Designing a minibinder against an archaeal ribosomal protein acetyltransferase

How does a small protein hold on to the exposed edge of a β-sheet? The backbone there offers hydrogen bonds, but water satisfies them too. A binder must match that backbone while fitting its side chains to the greasy and polar groups around it. This is the problem posed by our target, ribosomal protein S18-alanine N-acetyltransferase from Euryarchaeota.

Target sequence: MIDGDIVIRRAKKADVCEIAVIENQVFKDPWGESGFVDALFYYPGTFFVAEKNGHIVGFVTAGIEDTGSCVYGHIMNLAVIPECRNSGIGAKLLQRIEYECLVMGVDGVSLEVRVSNIDAQNFYLNRNYSQVFVIGNYYKDGEDAILMMKWFEQDD

Starting binder, 78 residues: MKLTEEQAEKVKEKLGEWLKEKHGITEPIQGVKADFSEVNGEIEFFLEVAPDSPISLPELVRIFKEFMKEAKKLAREL

Co-folded model of the target and the binder:
């Protein structure tokens, strides 16, 4: 039995099909393949996959938002296949995005979670994210979102 | 923040006034209001955003940074 190591690496175009399959398993309103192709084109530096035994088991996509007064990373998708849930892969993907955002000198990282997804909310709360907004009817099925953020090195 | 619910309600009211005066934001027109919840024994302030709010998420993030500074200032002034 080989002790399987998780490799976090930049996503490539060849990964898109596998990524789209995972996206469809995890999210109610999944992106199509074209969304991931666009993410590779616009945000290749903040699109990572987790690979185990030659297979993609998770991924994260993020973009960069510039408000004029602050700049932050926006995680658009973070997913791990159900069989690998609770193995630390989600945390590794999140840490990689946070590292890349920190190296870019941006002010923090944001994401949205469904108000019904308590497990995801706790996952981010345990990693120093805080609730910033409650956004009504954010998802296509009418569910509200919680926008959560982690700010880097903010002293008031 | 370590606040009582009564203190949090007072700060929330003042944050609503601040949103109107500083940014021209009111719930009836812009669909944004201040609120709070208790997380791990502490009060956290946040913004509630209506589905049809005309204000973009990046703009709300910009406003939120000032909002949090104001919330801390108001809490200290209690």
């Amino acid at each position: 039995m080989i002790d399987g190591d998780i490799v976090i690496r930049r996503a490539k175009k060849a990964d898109v099909c596998e990524i789209a399959v995972i996206e469809n398993q995890v999210f109610k309103d999944p992106w199509g393949e074209s969304g991931f192709v666009d993410a590779l084109f616009y945000y290749p530096g903040t699109f990572f996959v987790a690979e185990k035994n030659g297979h993609i088991v998770g991924f994260v996509t993020a973009g960069i938002e510039d408000t004029g007064s602050c700049v932050y990373g926006h995680i658009m998708n973070l997913a791990v296949i159900p069989e690998c849930r609770n193995s630390g892969i989600g945390a590794k993907l999140l840490q990689r995005i946070e590292y890349e955002c920190l190296v870019m000198g941006v002010d923090g990282v944001s994401l949205e979670v469904r108000v019904s997804n308590i497990d995801a909310q706790n996952f981010y709360l345990n990693r120093n994210y805080s609730q910033v907004f409650v956004i009504g009817n954010y998802y296509k099925d009418g569910e509200d979102a919680i926008l959560m953020m982690k700010w880097f090195e903010q002293d008031d | 923040m370590k606040l009582t619910e009564e203190q949090a309600e007072k700060v929330k009211e003042k944050l609503g006034e601040w949103l109107k005066e500083k940014h021209g934001i009111t719930e009836p027109i812009q669909g944004v209001k201040a609120d709070f919840s208790e997380v791990n024994g502490e009060i956290e302030f946040f913004l509630e955003v209506a589905p049809d709010s005309p204000i973009s998420l990046p703009e709300l993030v910009r406003i939120f940074k000032e909002f949090m500074k104001e919330a801390k200032k108001l809490a200290r002034e209690l």

None of these binders has been made or tested, and all structures and binding effects are computed predictions.

At the start, the binder's second strand pairs with the target through backbone hydrogen bonds to Val132, Val134 and Gly136. Its second helix lies across target residues including Tyr72, Phe133, Met149 and Trp151. Each mutant is built from, and compared with, the best design so far, called the parent.

The binder's Leu60, in the second helix, rests against the target's Phe133. Does changing leucine 60 to isoleucine reduce predicted affinity?

Result: Yes, it reduces it, and the parent stays. The mutant has no reliably modelled position on the target. Isoleucine is just as greasy, but it branches next to the backbone, which probably suits both the helix and this contact less well.

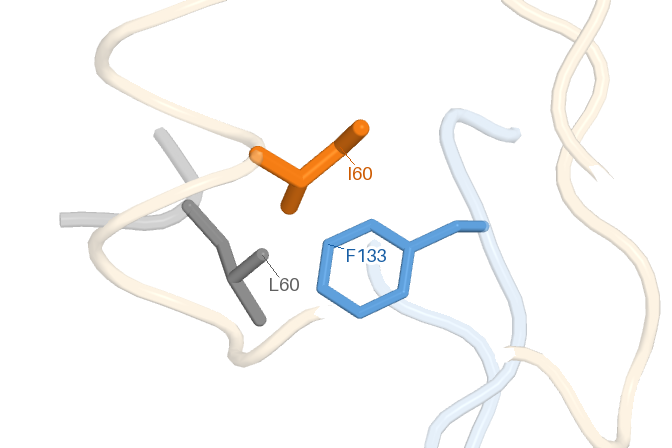
Leucine 60 to isoleucine beside the target's Phe133, with the old side chain gray, the new one orange and target residues blue. These views use one predicted model apiece and draw its polar contacts as dashes; the text goes by what most predictions agree on, which may be fewer bonds.

On the same helix, the binder's Lys65 lies against the target's Cys70 and Trp151. Could changing lysine 65 to glutamate boost affinity?

Result: No, it is predicted to reduce binding, and the mutation is dropped. No dependable complex emerges. The target's Asp107 is nearby, so the new negative charge may be repelled.

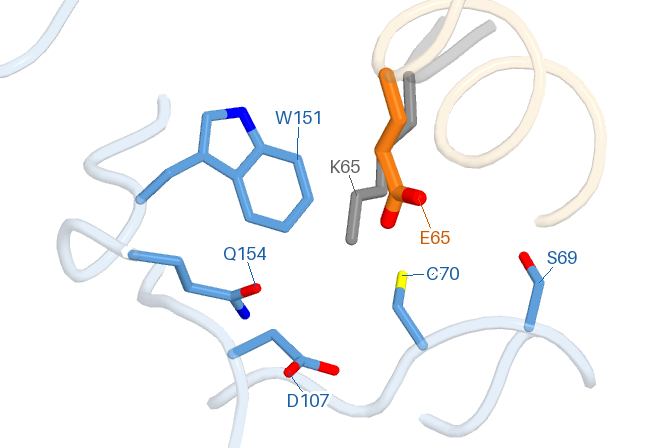
Lysine 65 to glutamate, with the target's Cys70, Asp107 and Trp151.

The binder's Asn40 sits in a loop and makes no lasting contact with the target. Is changing asparagine 40 to lysine predicted to strengthen or weaken binding?

Result: It is predicted to strengthen it greatly, and this mutant becomes the parent. Lys40 touches the target's Asn128 and hydrogen-bonds to Ser130 and the backbone of Tyr129. The binder's Val39 also meets the target's Leu125 and Asn126, and its Glu44 bonds to Ser130, although the helix loses some contact with the target's Ile135 and Phe133. The longer side chain seems to anchor a loop that asparagine leaves loose.

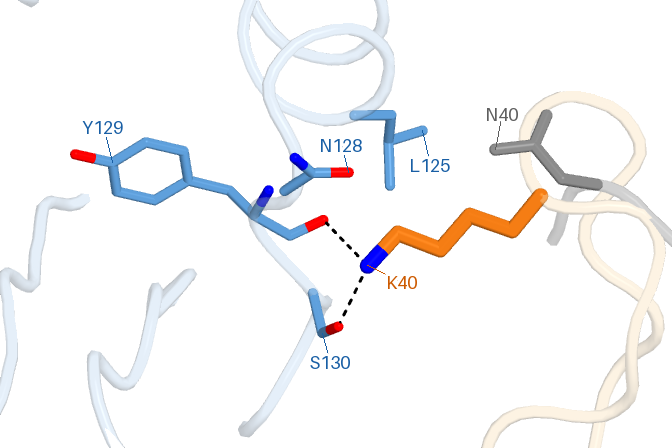
Asparagine 40 to lysine near the target's Asn128, Tyr129 and Ser130, with the old binder superimposed on the new pose.

In the pairing strand, the binder's Leu47 makes backbone hydrogen bonds to the target's Val132 and Val134 and leans on Phe133. How would you characterise the effect of leucine 47 to phenylalanine?

Result: Neutral. Predicted binding is about the same, so the parent stays. Phe47 keeps the same partners, while nearby helix contacts are both gained and lost. The ring apparently fits without adding anything overall.

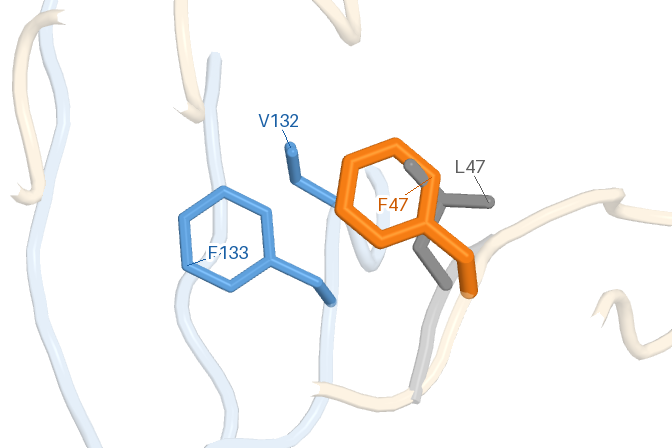
Leucine 47 to phenylalanine, with the target's Val132 and Phe133.

From the second helix, the binder's Phe64 presses on the target's Val132 and Phe133. Does changing phenylalanine 64 to leucine lower predicted affinity?

Result: Yes, it lowers it sharply, and phenylalanine is kept. The mutant cannot be placed on the target with confidence. Leucine is smaller and lacks the flat ring, so it probably leaves a gap where helix and target strand meet.

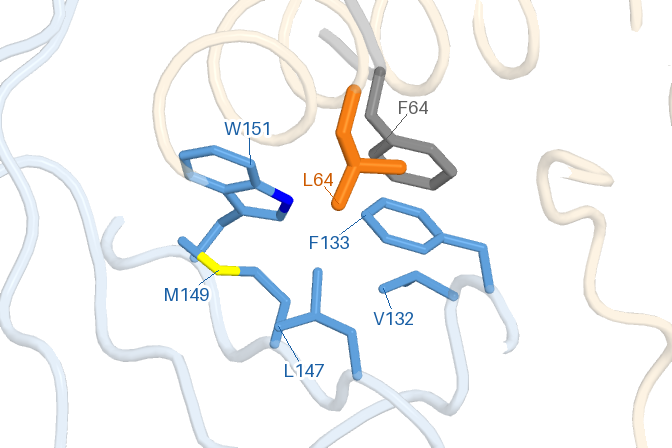
Phenylalanine 64 to leucine, with the target's Val132, Phe133, Met149 and Trp151.

The binder's Val61, also in that helix, nestles among the target's Tyr72, Met149 and Trp151. Could changing valine 61 to threonine improve binding?

Result: No, predicted binding falls steeply, and the parent stays. The bound arrangement becomes uncertain. Threonine has nearly the shape of valine but trades a methyl for a hydroxyl. In this greasy patch, the hydroxyl would likely give up water without finding a replacement partner.

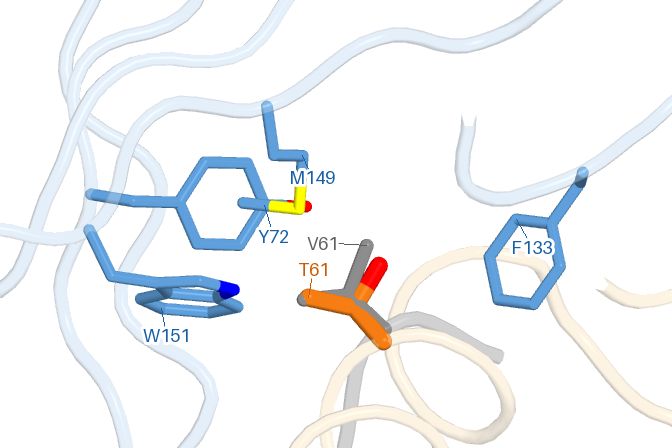
Valine 61 to threonine, with the target's Tyr72, Phe133, Met149 and Trp151.

The binder's Val49, in the pairing strand, touches the target's Phe133 and Ile135 and makes backbone hydrogen bonds to Val134 and Gly136. Should we expect valine 49 to isoleucine to strengthen or weaken binding?

Result: It is predicted to strengthen it, and the mutant becomes the parent, carrying Lys40 and Ile49. Ile49 keeps all the same partners. The binder's Leu57 regains the target's Ile135 and its Val61 regains Phe133, while contacts with the target's Asn128 and Tyr138 lapse. Isoleucine retains the branching that strands like, and its extra carbon may fill the space more snugly.

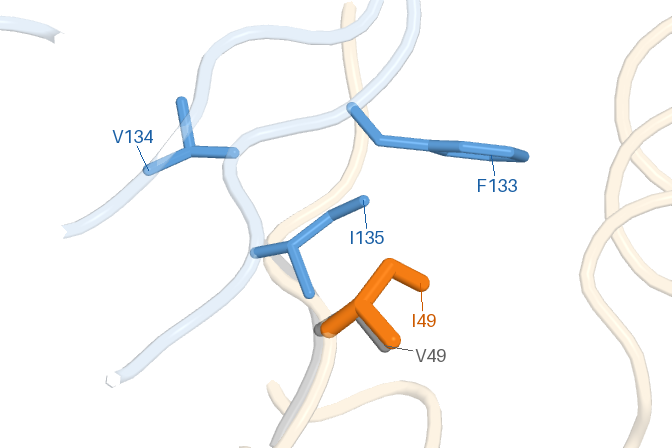
Valine 49 to isoleucine, with the target's Phe133, Val134 and Ile135.

The binder's Ala50, in the loop just after that strand, has no persistent target contact. What is the effect of changing alanine 50 to proline?

Result: Very unfavourable. Predicted binding suffers badly, and alanine stays. Pro50 makes no steady contact either, but the binder's Pro58 loses the target's Glu65 and its Val61 loses Phe133. Proline restricts the backbone and may distort the path from strand to helix, so a residue can matter without touching the target.

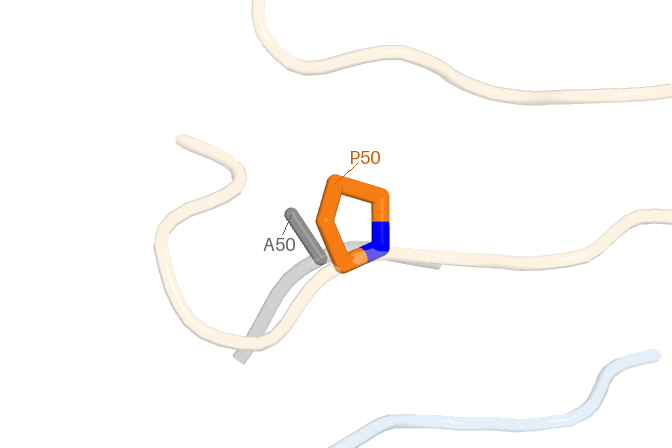
Alanine 50 to proline, with no target residue close enough to be drawn.

The binder's Val39, in the first strand, touches the target's Leu125 and Asn126. Does changing valine 39 to isoleucine reduce predicted affinity?

Result: No, it leaves it about as it is, and the parent stays. Ile39 keeps both partners and also reaches the target's Asn122. Brushing a polar side chain with one more carbon probably earns little.

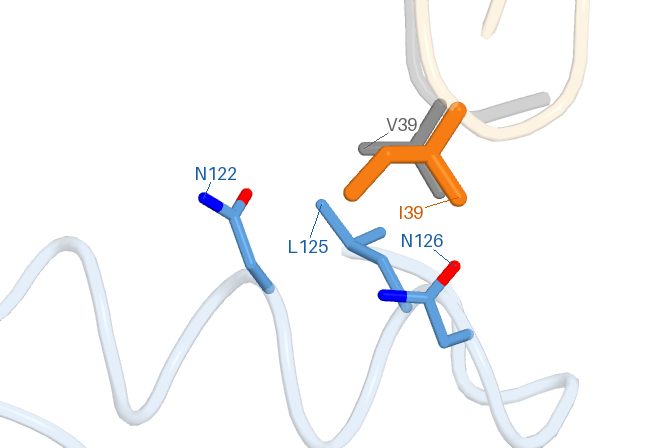
Valine 39 to isoleucine, with the target's Asn122, Leu125 and Asn126.

The helix residue Leu60 of the binder still rests on the target's Phe133. Could changing leucine 60 to phenylalanine boost affinity?

Result: No, it is expected to reduce binding greatly, and leucine is kept. Phe60 still touches the target's Phe133, so the contacts alone do not explain the drop. Taken with the isoleucine mutant, it suggests a space that fits leucine's shape and accepts neither different branching nor more bulk.

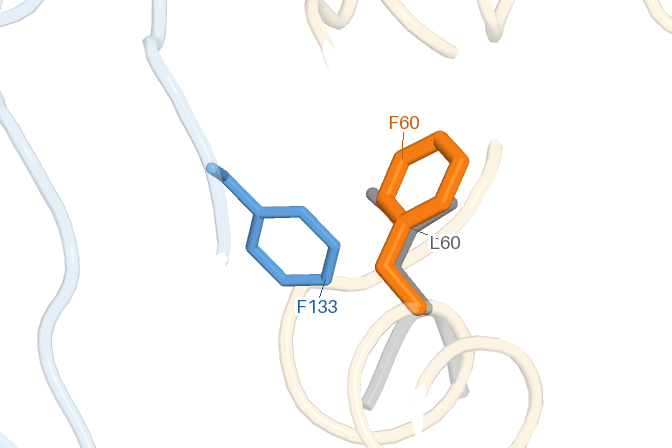
Leucine 60 to phenylalanine, beside the target's Phe133.

In the parent's second helix, Lys65 lies along the target's Cys70 and Trp151. Is changing lysine 65 to leucine predicted to strengthen or weaken binding?

Result: Neither. Predicted binding stays about the same, and lysine remains. Leu65 touches the same two residues, and the binder's Val61 picks up the target's Thr67. Leucine can apparently stand in for lysine's hydrocarbon stem. Glutamate's trouble therefore probably comes from adding a negative charge more than from removing a positive one.

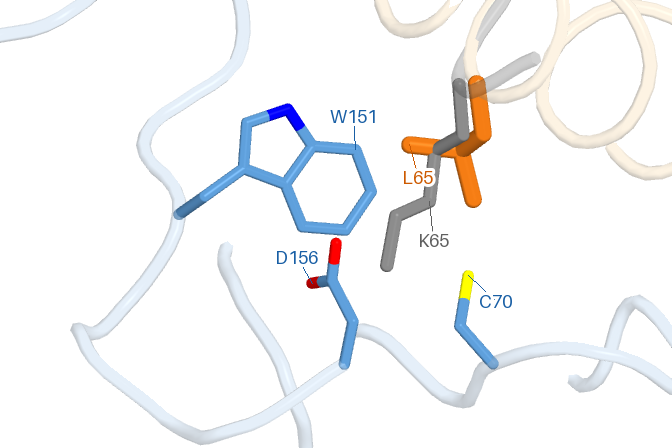
Lysine 65 to leucine, with the target's Cys70, Trp151 and Asp156.

The binder's Phe46, in the pairing strand, covers the target's Gln131, Val132 and Val134. How would you describe the effect of phenylalanine 46 to leucine?

Result: Neutral. Modelled binding is essentially unaltered, and the parent stays. Leu46 covers the same three residues, and the binder's Glu44 gains a hydrogen bond to the target's Gln131. Unlike position 64, this position seems to manage without a ring.

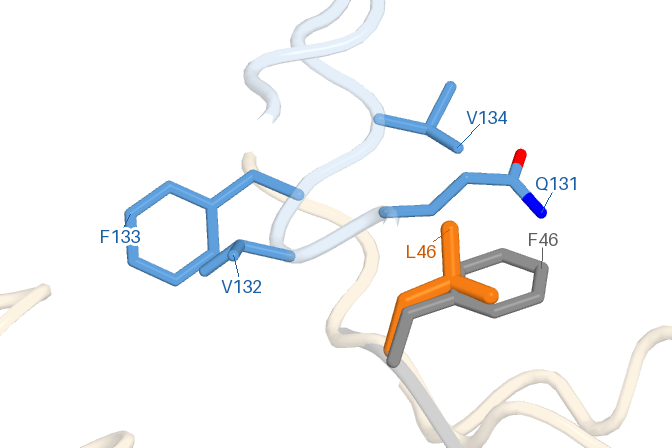
Phenylalanine 46 to leucine, with the target's Gln131, Val132 and Val134.

The binder's Lys10, in the first helix, has no regular contact with the target. Does changing lysine 10 to isoleucine lower predicted affinity?

Result: No, it stays about level, and the mutation is not adopted. Ile10 makes no steady contact either, and is probably too far from the interface to matter.

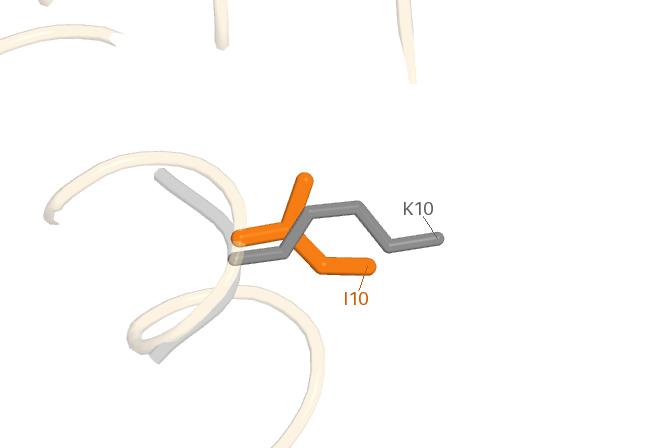
Lysine 10 to isoleucine, with no target residue near enough to be shown.

The binder's loop residue Lys40 hydrogen-bonds to the target's Ser130 and the backbone of Tyr129. Could changing lysine 40 to glycine improve binding?

Result: No, predicted binding drops a long way, and lysine stays. The mutant finds no convincing position on the target. Glycine has no side chain to make those bonds and may also loosen the loop. Like the asparagine comparison, this suggests that lysine's reach matters.

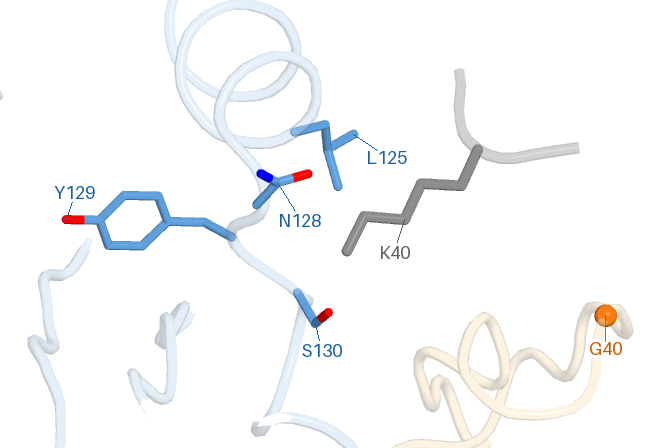
Lysine 40 to glycine near the target's Tyr129 and Ser130, with the mutant superimposed on the earlier design's pose.

In the binder's strand, Leu47 still pairs with the backbone of the target's Val132 and Val134 and touches Phe133. Is changing leucine 47 to tryptophan predicted to strengthen or weaken binding?

Result: It is predicted to strengthen it, and this mutant becomes the parent. Trp47 has the same partners, while the binder's Leu57 and Pro58 lose the target's Leu147 and Glu65, respectively, so the contacts do not account for the gain. The larger ring may fill space that leucine and phenylalanine leave open, though phenylalanine was tried before Ile49 was present.

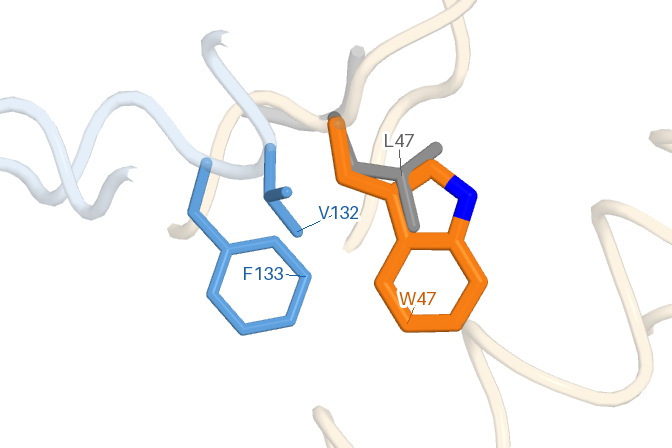
Leucine 47 to tryptophan, with the target's Val132 and Phe133.

The binder's Arg76, near the end of the second helix, has no stable target contact. What is the effect of changing arginine 76 to lysine?

Result: Neutral. Predicted binding barely moves, and the parent stays. Lys76 likewise has no steady partner, although the binder's Pro58 again meets the target's Glu65. The swap preserves the charge at a position that seems to contribute little.

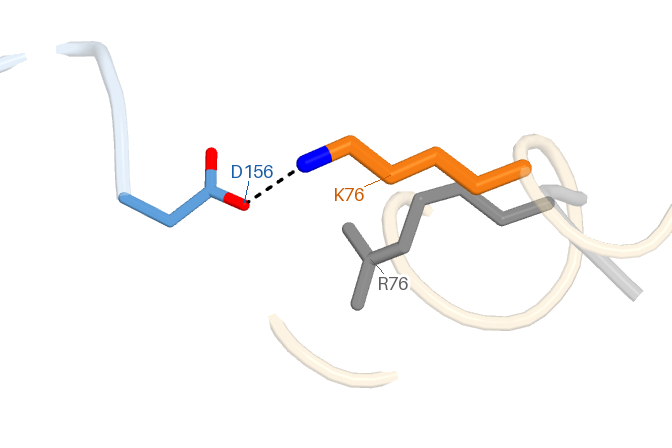
Arginine 76 to lysine, with the target's Asp156.

The best design carries three mutations: asparagine 40 to lysine, valine 49 to isoleucine and leucine 47 to tryptophan. It is predicted to bind far better than the starting binder, with a confidently modelled interface in which its Lys65 forms a salt bridge to the target's Asp107.

Final binder: MKLTEEQAEKVKEKLGEWLKEKHGITEPIQGVKADFSEVKGEIEFFWEIAPDSPISLPELVRIFKEFMKEAKKLAREL

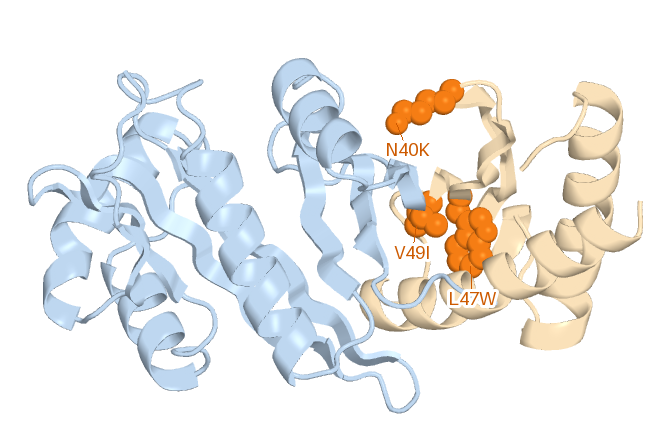
The whole final complex, with the target pale blue, the binder pale orange and the side chains that differ from the start as orange spheres.

What does this target want? The predictions favour a binder strand that pairs with the target's Val132, Val134 and Gly136, with hydrophobic side chains gathered around the target's Phe133. On that strand they favour tryptophan at 47 and isoleucine at 49, and accept phenylalanine or leucine at 46. On the binder's helix they favour leucine at 60, phenylalanine at 64, and nonpolar valine at 61 against the target's Tyr72, Met149 and Trp151. Lysine or leucine serves at 65. In the binder's loop they favour lysine at 40, long enough to hydrogen-bond with the target's Tyr129 and Ser130.

The predictions argue against isoleucine or phenylalanine at binder position 60, a hydroxyl at 61, a smaller side chain at 64, a negative charge at 65, proline at 50 and glycine at 40. The substitutions tried at 10, 39 and 76 make little predicted difference.